# Fitting an antibody to a loop and helix of a HEPN domain protein

A polar protein surface poses a problem of exchange. Its hydrogen-bonding groups already have partners in water, and a binder that displaces the water must replace those partners at the right distances and angles. Our site, on a HEPN domain-containing protein from Segatella, mixes such groups with charges and a few nonpolar side chains, where a loop runs into a helix.

The binder is an antibody Fv, with residues numbered sequentially along each chain. All structures and binding effects here are computed predictions, and they may be mistaken.

Target sequence: MKNGYVETAANRLYYAAYYAVSALLISYKYEASTHNGVIQMFGKVFLRNNIIDKKYGKTFNQLFSLRLTGDYEDRHILDMETEVLPLVEPAKELIDLVSEMAKKQLKELTL

Starting design: VH: EVQLQQSGAELVKPGASVKLSCTASGFTITDYYMHWVKQRPEKGLEWIGRIHPENGNTKYDPKFQDKATITADTSSNTAYLQLSSLTSEDTAVYYCAGDDDLGMKYWGQGTTLTVSS VL: DIQMTQSPASLSASVGETVTITCRASGNIGNKLAWYQQKQGKSPQLLVYNADLLADGVPSRFSGSGSGTQYSLKINSLQPEDFGSYYCQHYYGGSFTFGGGTKLEIK

Here is the predicted structure of the unmutated complex.
Amino acid sequence: MKNGYVETAANRLYYAAYYAVSALLISYKYEASTHNGVIQMFGKVFLRNNIIDKKYGKTFNQLFSLRLTGDYEDRHILDMETEVLPLVEPAKELIDLVSEMAKKQLKELTL
Amino acid sequence: EVQLQQSGAELVKPGASVKLSCTASGFTITDYYMHWVKQRPEKGLEWIGRIHPENGNTKYDPKFQDKATITADTSSNTAYLQLSSLTSEDTAVYYCAGDDDLGMKYWGQGTTLTVSS
Amino acid sequence: DIQMTQSPASLSASVGETVTITCRASGNIGNKLAWYQQKQGKSPQLLVYNADLLADGVPSRFSGSGSGTQYSLKINSLQPEDFGSYYCQHYYGGSFTFGGGTKLEIK
């Protein structure tokens, strides 16, 4: 019963970040339609070029790992206190950053 | 450490059906597209189709729409290609490939299918 | 349906030469083009995606170029391990089509 809440929370946290990063990629005219494609393009476009601090890449990869554990009946049971909750604030920071960058980029495309 | 392991060679009679498998290790197929590609002896590569394993969506080259069925079993990390109503034209090597939007970067070793009376 | 016309069908060259293989699409594919190498008896390997981006681990002597309907793969300073077959492939509009291939033979 507790594992159902933890897995749902981890899944929702990842997908919130995934959609925000995907929106940023689209605003820069990059297309990715697979989970690994989004991760790789985020790295190649924004992290390797130092446009976004690499700590946000670490956050995104940690959220991705939580999603795998929660989505696929992994033998590893997620712990809310040590594995999920510590990622909540980093995830919010990532989402806020990439969402603001996407909004800014979209405004420049219409000008 | 990434590997796509395909099922073994098949010898089948015309009119039969066959199901080929492709099992991934080192990555989870739900994070990729999984493709199937045909290569007849001394011929080029032909794209058959692909599946998006997370949502089950498929696309096929029109040539293969009535010949091929692509499925995936995410619990076993395996993609499948089923070929129906086999003829000698289906004799080929069949490859599976993993694609993360950056091209087909992981390839299986190929499965030889021989259709013979 | 976008068809790919690849030329030449075969090519002989010496080690150290520069070779160019071309691919023409029957319609604009928006740089959604990849190049693959296939050595005899082996699976294909990705060389280039998005027309001009090298896949990880591919030597810098390989380069892709082109836009619209015309694309090229260039191999500078040909090495003995470069012989084999080369295929272009578009992935525009959610479909995937290979060119006819180029067999590269090293003298």

At the start, the heavy chain's three CDR loops gather around target S33, T34, H35 and N36. The light chain adds salt bridges at the margins, from light K32 to target E31 and from light D56 to target K44. Each trial alters the current lead, the best design so far, and is compared with it.

## Trial 1: heavy D31N/L102M

Heavy D31N/L102M is predicted to strengthen binding and becomes the current lead. In CDR-H1, asparagine keeps aspartate's packing against target H35 and F64 and its backbone hydrogen bonds with target T34 and N36, while the salt bridge to target R67 becomes a hydrogen bond. In CDR-H3, methionine covers target Q40, M41 and K44, as leucine did. A neutral amide may be easier to bury, and a flexible methionine may fit more closely, but neither change is tested alone.

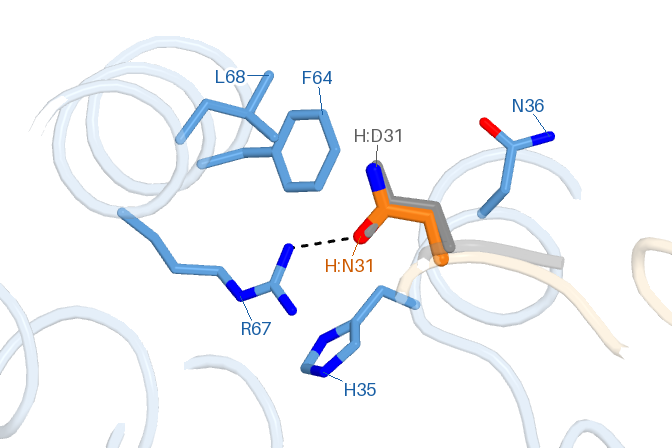
Heavy D31N near target H35, N36, F64 and R67, with the old side chain gray, the new one orange and target residues blue. Each close-up shows one of several predicted models, with close polar atoms joined by dashes; the text counts only contacts that most of the models share.

## Trial 2: heavy T30P/Y32S

With heavy T30P/Y32S, the modelled interface deteriorates sharply. Proline still touches target Y72 but loses threonine's hydrogen bond to it. Serine keeps a hydrogen bond to target N36 without the packing that tyrosine supplied. A new hydrogen bond from heavy D100 to target Q40 does not compensate. Lost packing or a constrained CDR-H1 backbone could be responsible.

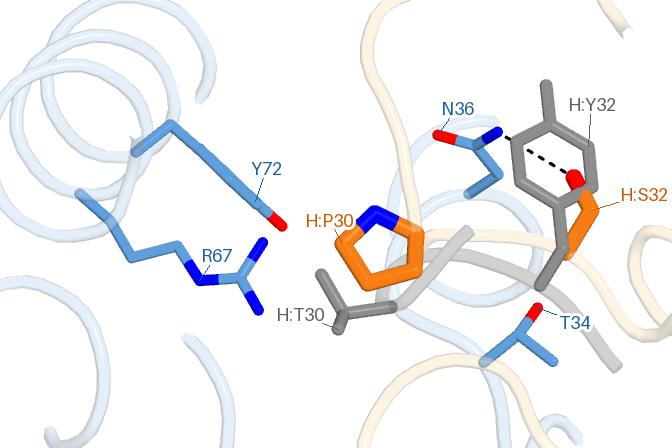
Heavy T30P/Y32S with target T34, N36, R67 and Y72.

## Trial 3: heavy M102D and light D56Y

Heavy M102D with light D56Y scores far below the current lead, and the antibody cannot be placed reliably. Heavy M102 lies against target Q40, M41 and K44, whereas light D56 only grazes that lysine in the current lead. Aspartate might seem a natural partner for lysine, but it would put a charge beside the target's methionine and remove nonpolar contact. The bulky light-chain tyrosine may also contribute.

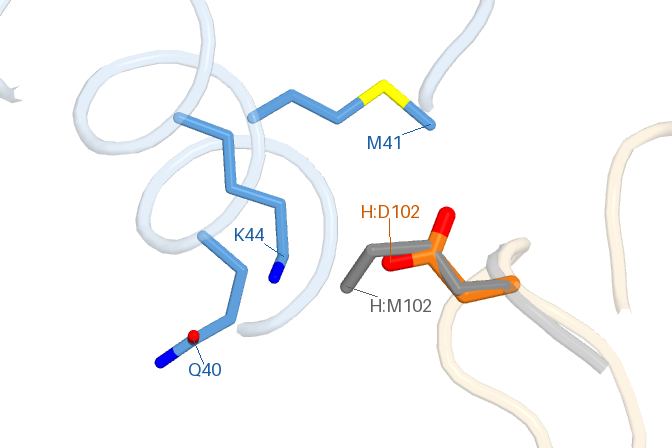
Heavy M102D laid onto the current lead's pose, beside target Q40, M41 and K44.

## Trial 4: heavy N31A/D101Q

Heavy N31A/D101Q is computed to be strongly unfavorable, leaving no dependable bound structure. The alanine cannot reproduce heavy N31's hydrogen bond to target R67. Heavy D101 nestles against target A32, S33, T34 and G37, hydrogen bonding to the backbone of S33 and T34 and to the T34 side chain. A short carboxylate suits such closely spaced polar groups, and the longer, neutral glutamine may miss them.

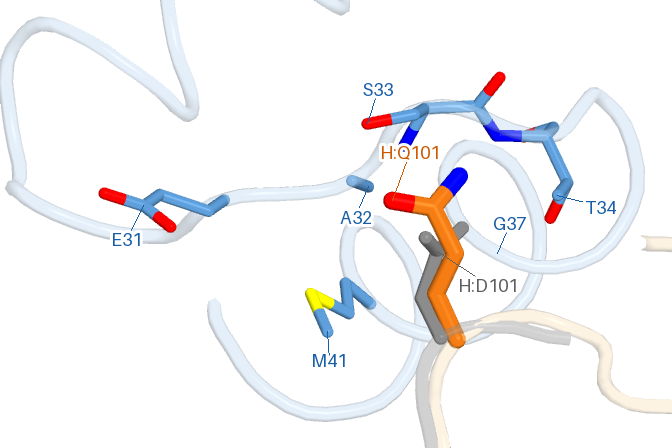
Heavy D101Q overlaid on the current lead's pose, near target A32, S33, T34 and G37.

## Trial 5: heavy Y33L/D100L/D101E

Heavy Y33L/D100L/D101E ranks much lower, with no trustworthy placement. In the current lead, heavy Y33 hydrogen bonds to target S33, and heavy D100 to target N36. Leucine side chains can do neither. Glutamate preserves heavy D101's charge but extends its reach, which may misplace the carboxylate, although the leucines could explain the result by themselves.

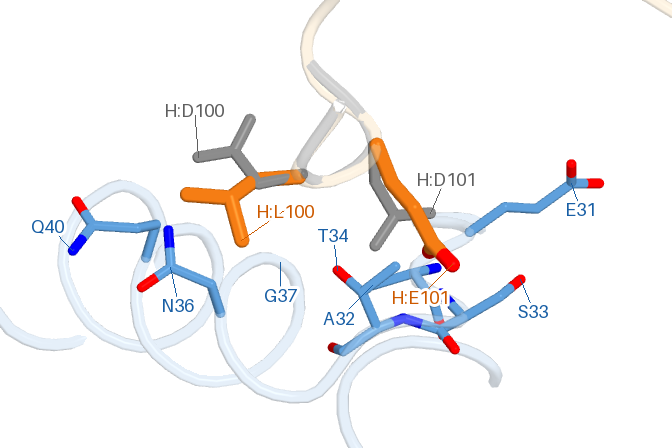
Heavy D100L/D101E laid onto the current lead's pose, with target S33, T34, N36 and G37.

## Trial 6: heavy Y32R/D100T

Heavy Y32R/D100T is predicted to weaken binding greatly, and its pose is uncertain. Both original residues lie against target N36 and hydrogen bond to it. Arginine and threonine can form hydrogen bonds too, but their shapes differ and together they make the region more positive. Polarity alone is apparently insufficient around this asparagine.

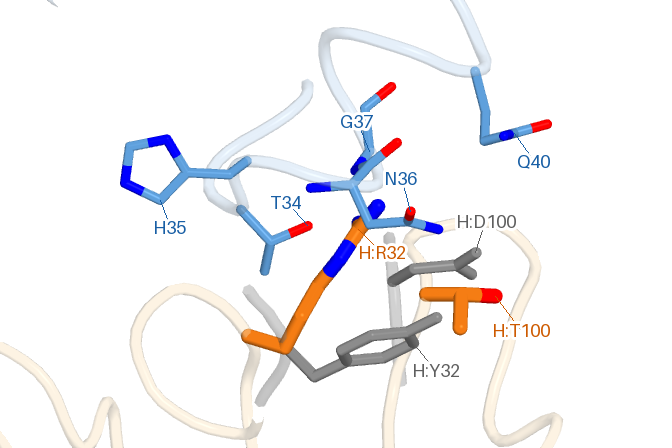
Heavy Y32R/D100T overlaid on the current lead's pose, around target H35, N36 and Q40.

## Trial 7: heavy T30V

Heavy T30V scores about level with the current lead and is not kept. Valine has nearly threonine's shape, with a methyl replacing the hydroxyl. It preserves the contact with target Y72 and drops the hydrogen bond, which suggests that this bond contributes little.

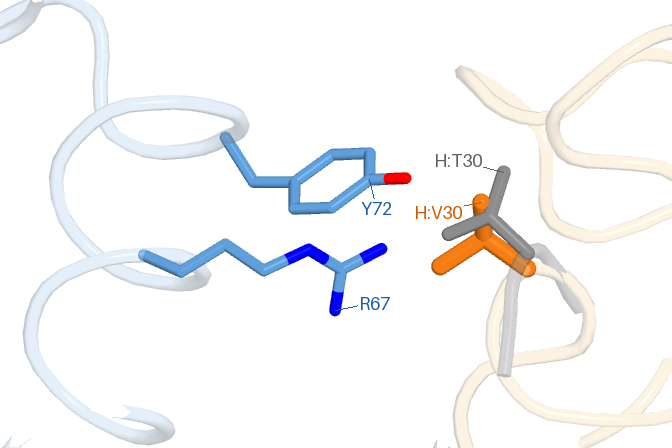
Heavy T30V beside target R67 and Y72.

## Trial 8: heavy E54Q/D100N/D101Y

The modelled interface deteriorates severely with heavy E54Q/D100N/D101Y, and no convincing pose emerges. Heavy E54, in CDR-H2, hydrogen bonds to target Y15 and H35, while the CDR-H3 aspartates engage target S33, T34 and N36. All these carboxylates disappear together. The amides keep size but lose charge, and tyrosine probably crowds the space beside target G37. Their separate effects are unknown.

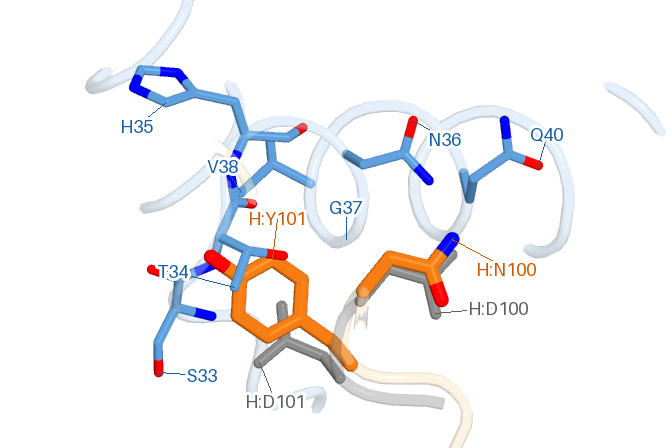
Heavy D100N/D101Y laid onto the current lead's pose, near target S33, T34, N36 and G37.

## Trial 9: heavy Y33N/D100H/D101N

Heavy Y33N/D100H/D101N falls far below the current lead in rank, with its position on the target unresolved. Asparagine at heavy 101 retains aspartate's size but swaps an acceptor oxygen for a donor group, possibly mismatching the target backbone. The other changes remove the ring against target T34 and the carboxylate at target N36, so the cause remains ambiguous.

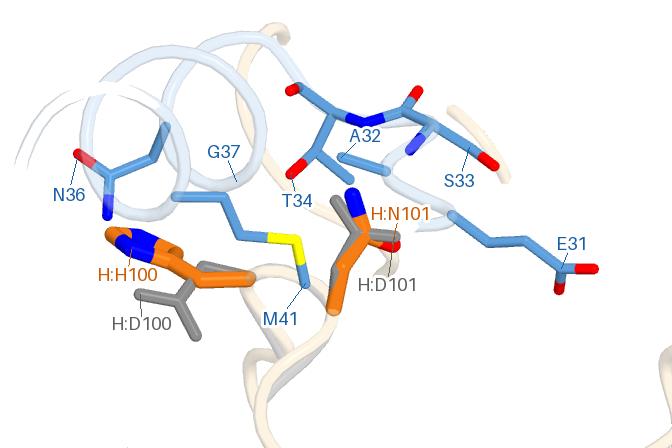
Heavy D100H/D101N overlaid on the current lead's pose, with target S33, T34, N36 and G37.

## Trial 10: heavy Y33H

Heavy Y33H is predicted to leave binding essentially unchanged, so the current lead stays. Like tyrosine, histidine hydrogen bonds to target S33 and rests against target T34. A flat ring carrying a polar group seems sufficient here.

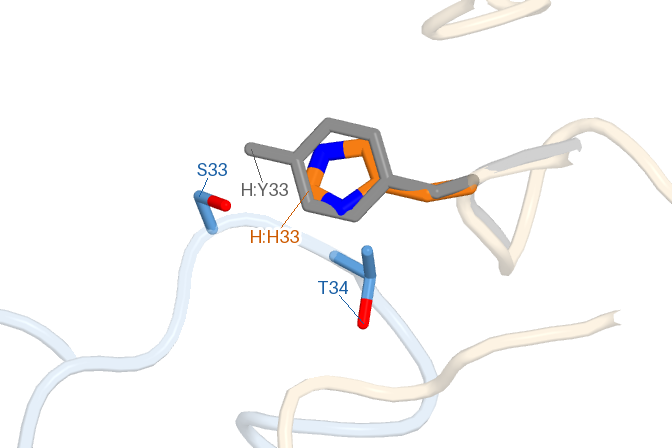
Heavy Y33H with target S33 and T34.

## Trial 11: heavy Y33R/D100L/D101Y

Heavy Y33R/D100L/D101Y is computed to be highly unfavorable and yields no reliable complex. A flexible cation replaces the ring beside target S33 and T34, leucine removes the hydrogen-bonding group facing target N36, and a large ring replaces heavy D101. Disruption of this compact polar network is the likely cause, though no single change can be blamed.

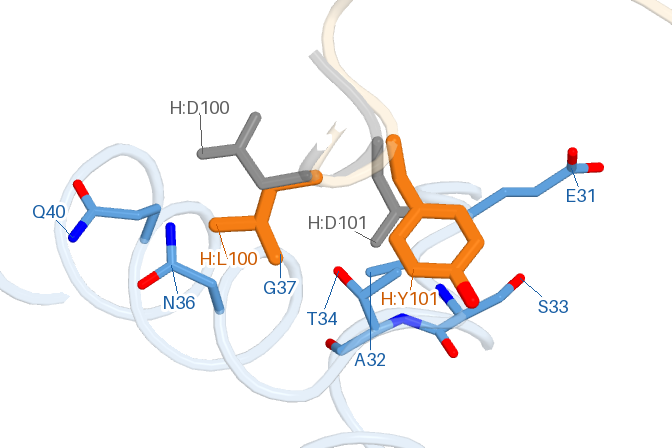
Heavy D100L/D101Y laid onto the current lead's pose, near target S33, T34, N36 and Q40.

## Trial 12: heavy D99E

Heavy D99E ranks higher and is carried forward as the current lead. This CDR-H3 residue only brushes target T34, before and after lengthening. Elsewhere, heavy T30 loses its hydrogen bond and packing with target Y72. The contacts do not explain the gain, though an indirect effect on loop shape is possible.

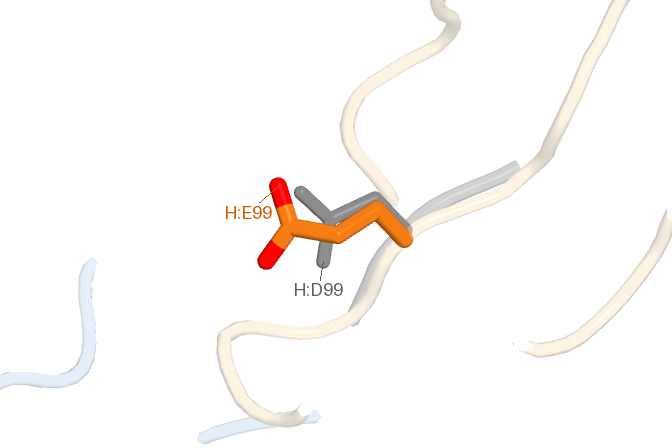
Heavy D99E, with no target residue close enough to be drawn.

## Trial 13: heavy T28R/T30V/T58I

With heavy T28R/T30V/T58I, the modelled interface improves, and all three changes join the current lead. In CDR-H1, arginine gives up threonine's faint contact with target L68, and valine skims target H35 and R67 as its predecessor did. Heavy 58, in CDR-H2, has no persistent target contact in either form. No new contact accounts for the result. Heavy T30V was neutral alone, but in an earlier lead, so credit stays with the group.

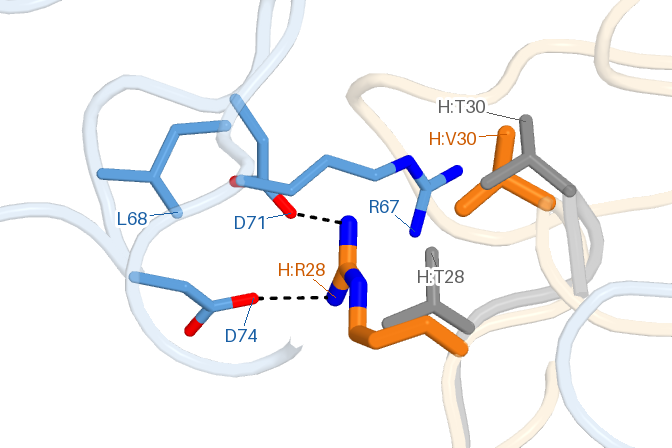
Heavy T28R/T30V near target R67, L68, D71 and D74.

## Trial 14: heavy R28Y

Heavy R28Y is computed to be roughly neutral and is not adopted. Tyrosine settles against target L68 and Y72, where arginine made no lasting contact. An aromatic ring suits these neighbors chemically, yet added contact at the rim need not improve a design.

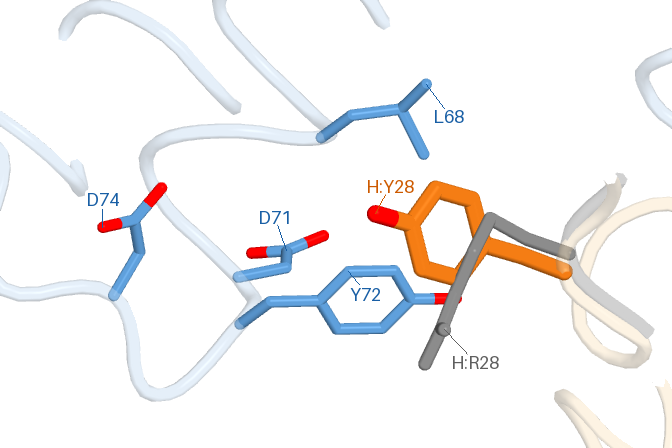
Heavy R28Y with target L68, D71, Y72 and D74.

## Trial 15: heavy Y32R

Heavy Y32R is predicted to weaken binding substantially, and the antibody has no well-defined placement. Tyrosine offers target N36 both a rigid face and a hydrogen bond, a combination that flexible, charged arginine probably cannot reproduce. Since this change is so costly alone, trial 6 says little about heavy D100T.

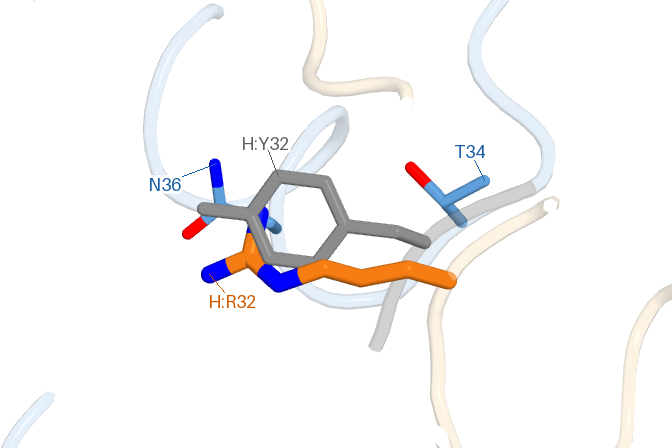
Heavy Y32R overlaid on the current lead's pose, beside target T34 and N36.

## Trial 16: heavy Y32D and light K32S

Heavy Y32D with light K32S scores below the current lead. The contacts from heavy 32 to target N36 vanish, as does the salt bridge from light 32 to target E31. The antibody adopts a different pose, with the aspartate forming a salt bridge to target K58 and the serine touching target S65. These new contacts reflect a rearranged complex and apparently do not repay the losses.

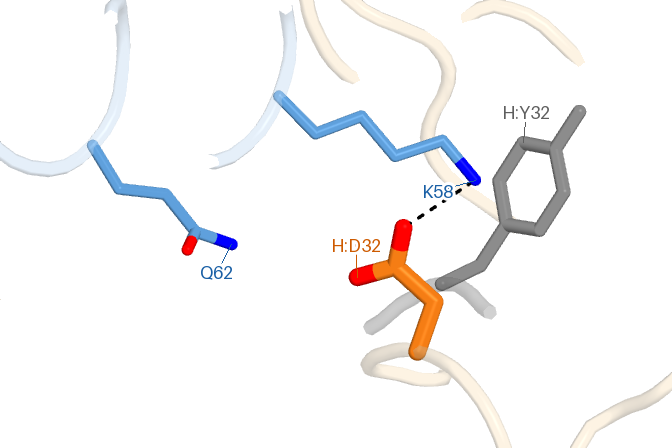
Heavy Y32D near target K58 and Q62, with the old binder laid onto the new pose.

## Trial 17: heavy N31L/Y32H

Heavy N31L/Y32H is computed to be very unfavorable, with no credible binding geometry. Leucine might suit target F64 but cannot keep heavy N31's hydrogen bond to target R67. Histidine is shorter than tyrosine and may fit target N36 poorly. Either could matter, so histidine's acceptance at heavy 33 cannot be assumed for heavy 32.

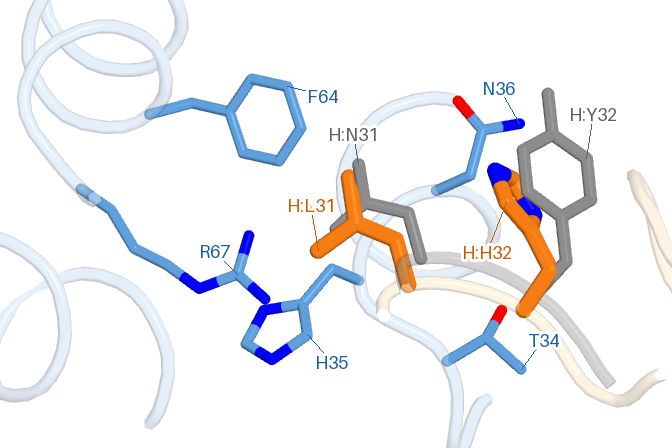
Heavy N31L/Y32H laid onto the current lead's pose, with target H35, N36, F64 and R67.

## Trial 18: heavy E54L

Heavy E54L ranks far lower, and its pose cannot be determined with confidence. In the current lead, the glutamate hydrogen bonds to target Y15 and H35, lies against that histidine and forms a salt bridge with target R67. Leucine offers bulk without any of the polar interactions, probably leaving those target groups unsatisfied.

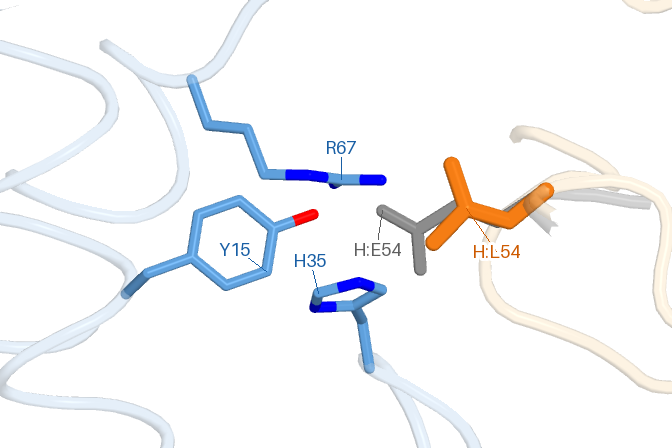
Heavy E54L overlaid on the current lead's pose, among target Y15, H35 and R67.

## The final design

The best design is the lead from trial 13, carrying heavy T28R/T30V/D31N/T58I/D99E/L102M and an unchanged light chain. It scores far above the starting design, and its interface is predicted with confidence.

Final design: VH: EVQLQQSGAELVKPGASVKLSCTASGFRIVNYYMHWVKQRPEKGLEWIGRIHPENGNIKYDPKFQDKATITADTSSNTAYLQLSSLTSEDTAVYYCAGEDDMGMKYWGQGTTLTVSS VL: DIQMTQSPASLSASVGETVTITCRASGNIGNKLAWYQQKQGKSPQLLVYNADLLADGVPSRFSGSGSGTQYSLKINSLQPEDFGSYYCQHYYGGSFTFGGGTKLEIK

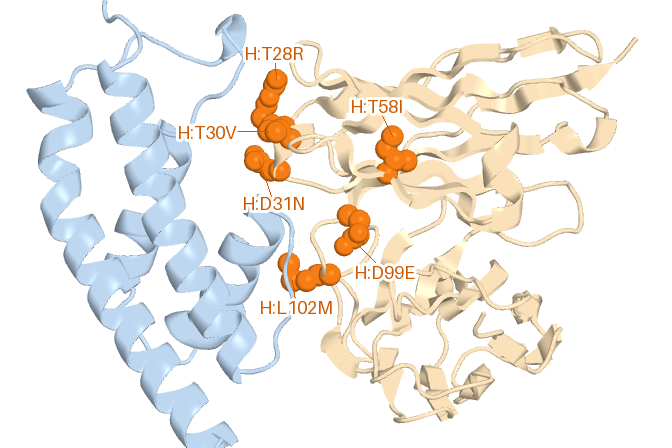
The final complex, with the target pale blue, the binder pale orange and side chains that differ from the start as orange spheres.

## What this target wants from a binder

The predictions favor a closely fitted polar network around target S33 through N36. Single changes give the clearest support to heavy Y32, a hydrogen-bonding ring against target N36, and heavy E54, a carboxylate facing target Y15, H35 and R67. Heavy D100 and D101 supply short acidic side chains to target N36 and the preceding loop. Every variant replacing either ranks much lower, although each carries other changes too.

Heavy 33 accepts a polar ring, tyrosine or histidine, and heavy H52 hydrogen bonds to the backbone of target S33. The favored design has a small amide at heavy 31 and a flexible nonpolar side chain at heavy 102, over target M41. It also keeps light K32 and D56 paired with target E31 and K44.

The predictions argue against replacing the central polar groups with hydrocarbons, trading away the tyrosine at heavy 32, or remodelling several core contacts together. They leave the most room at the margins, around heavy 28, 30, 58 and 99, where gains can appear without new contacts and new contacts can appear without gains.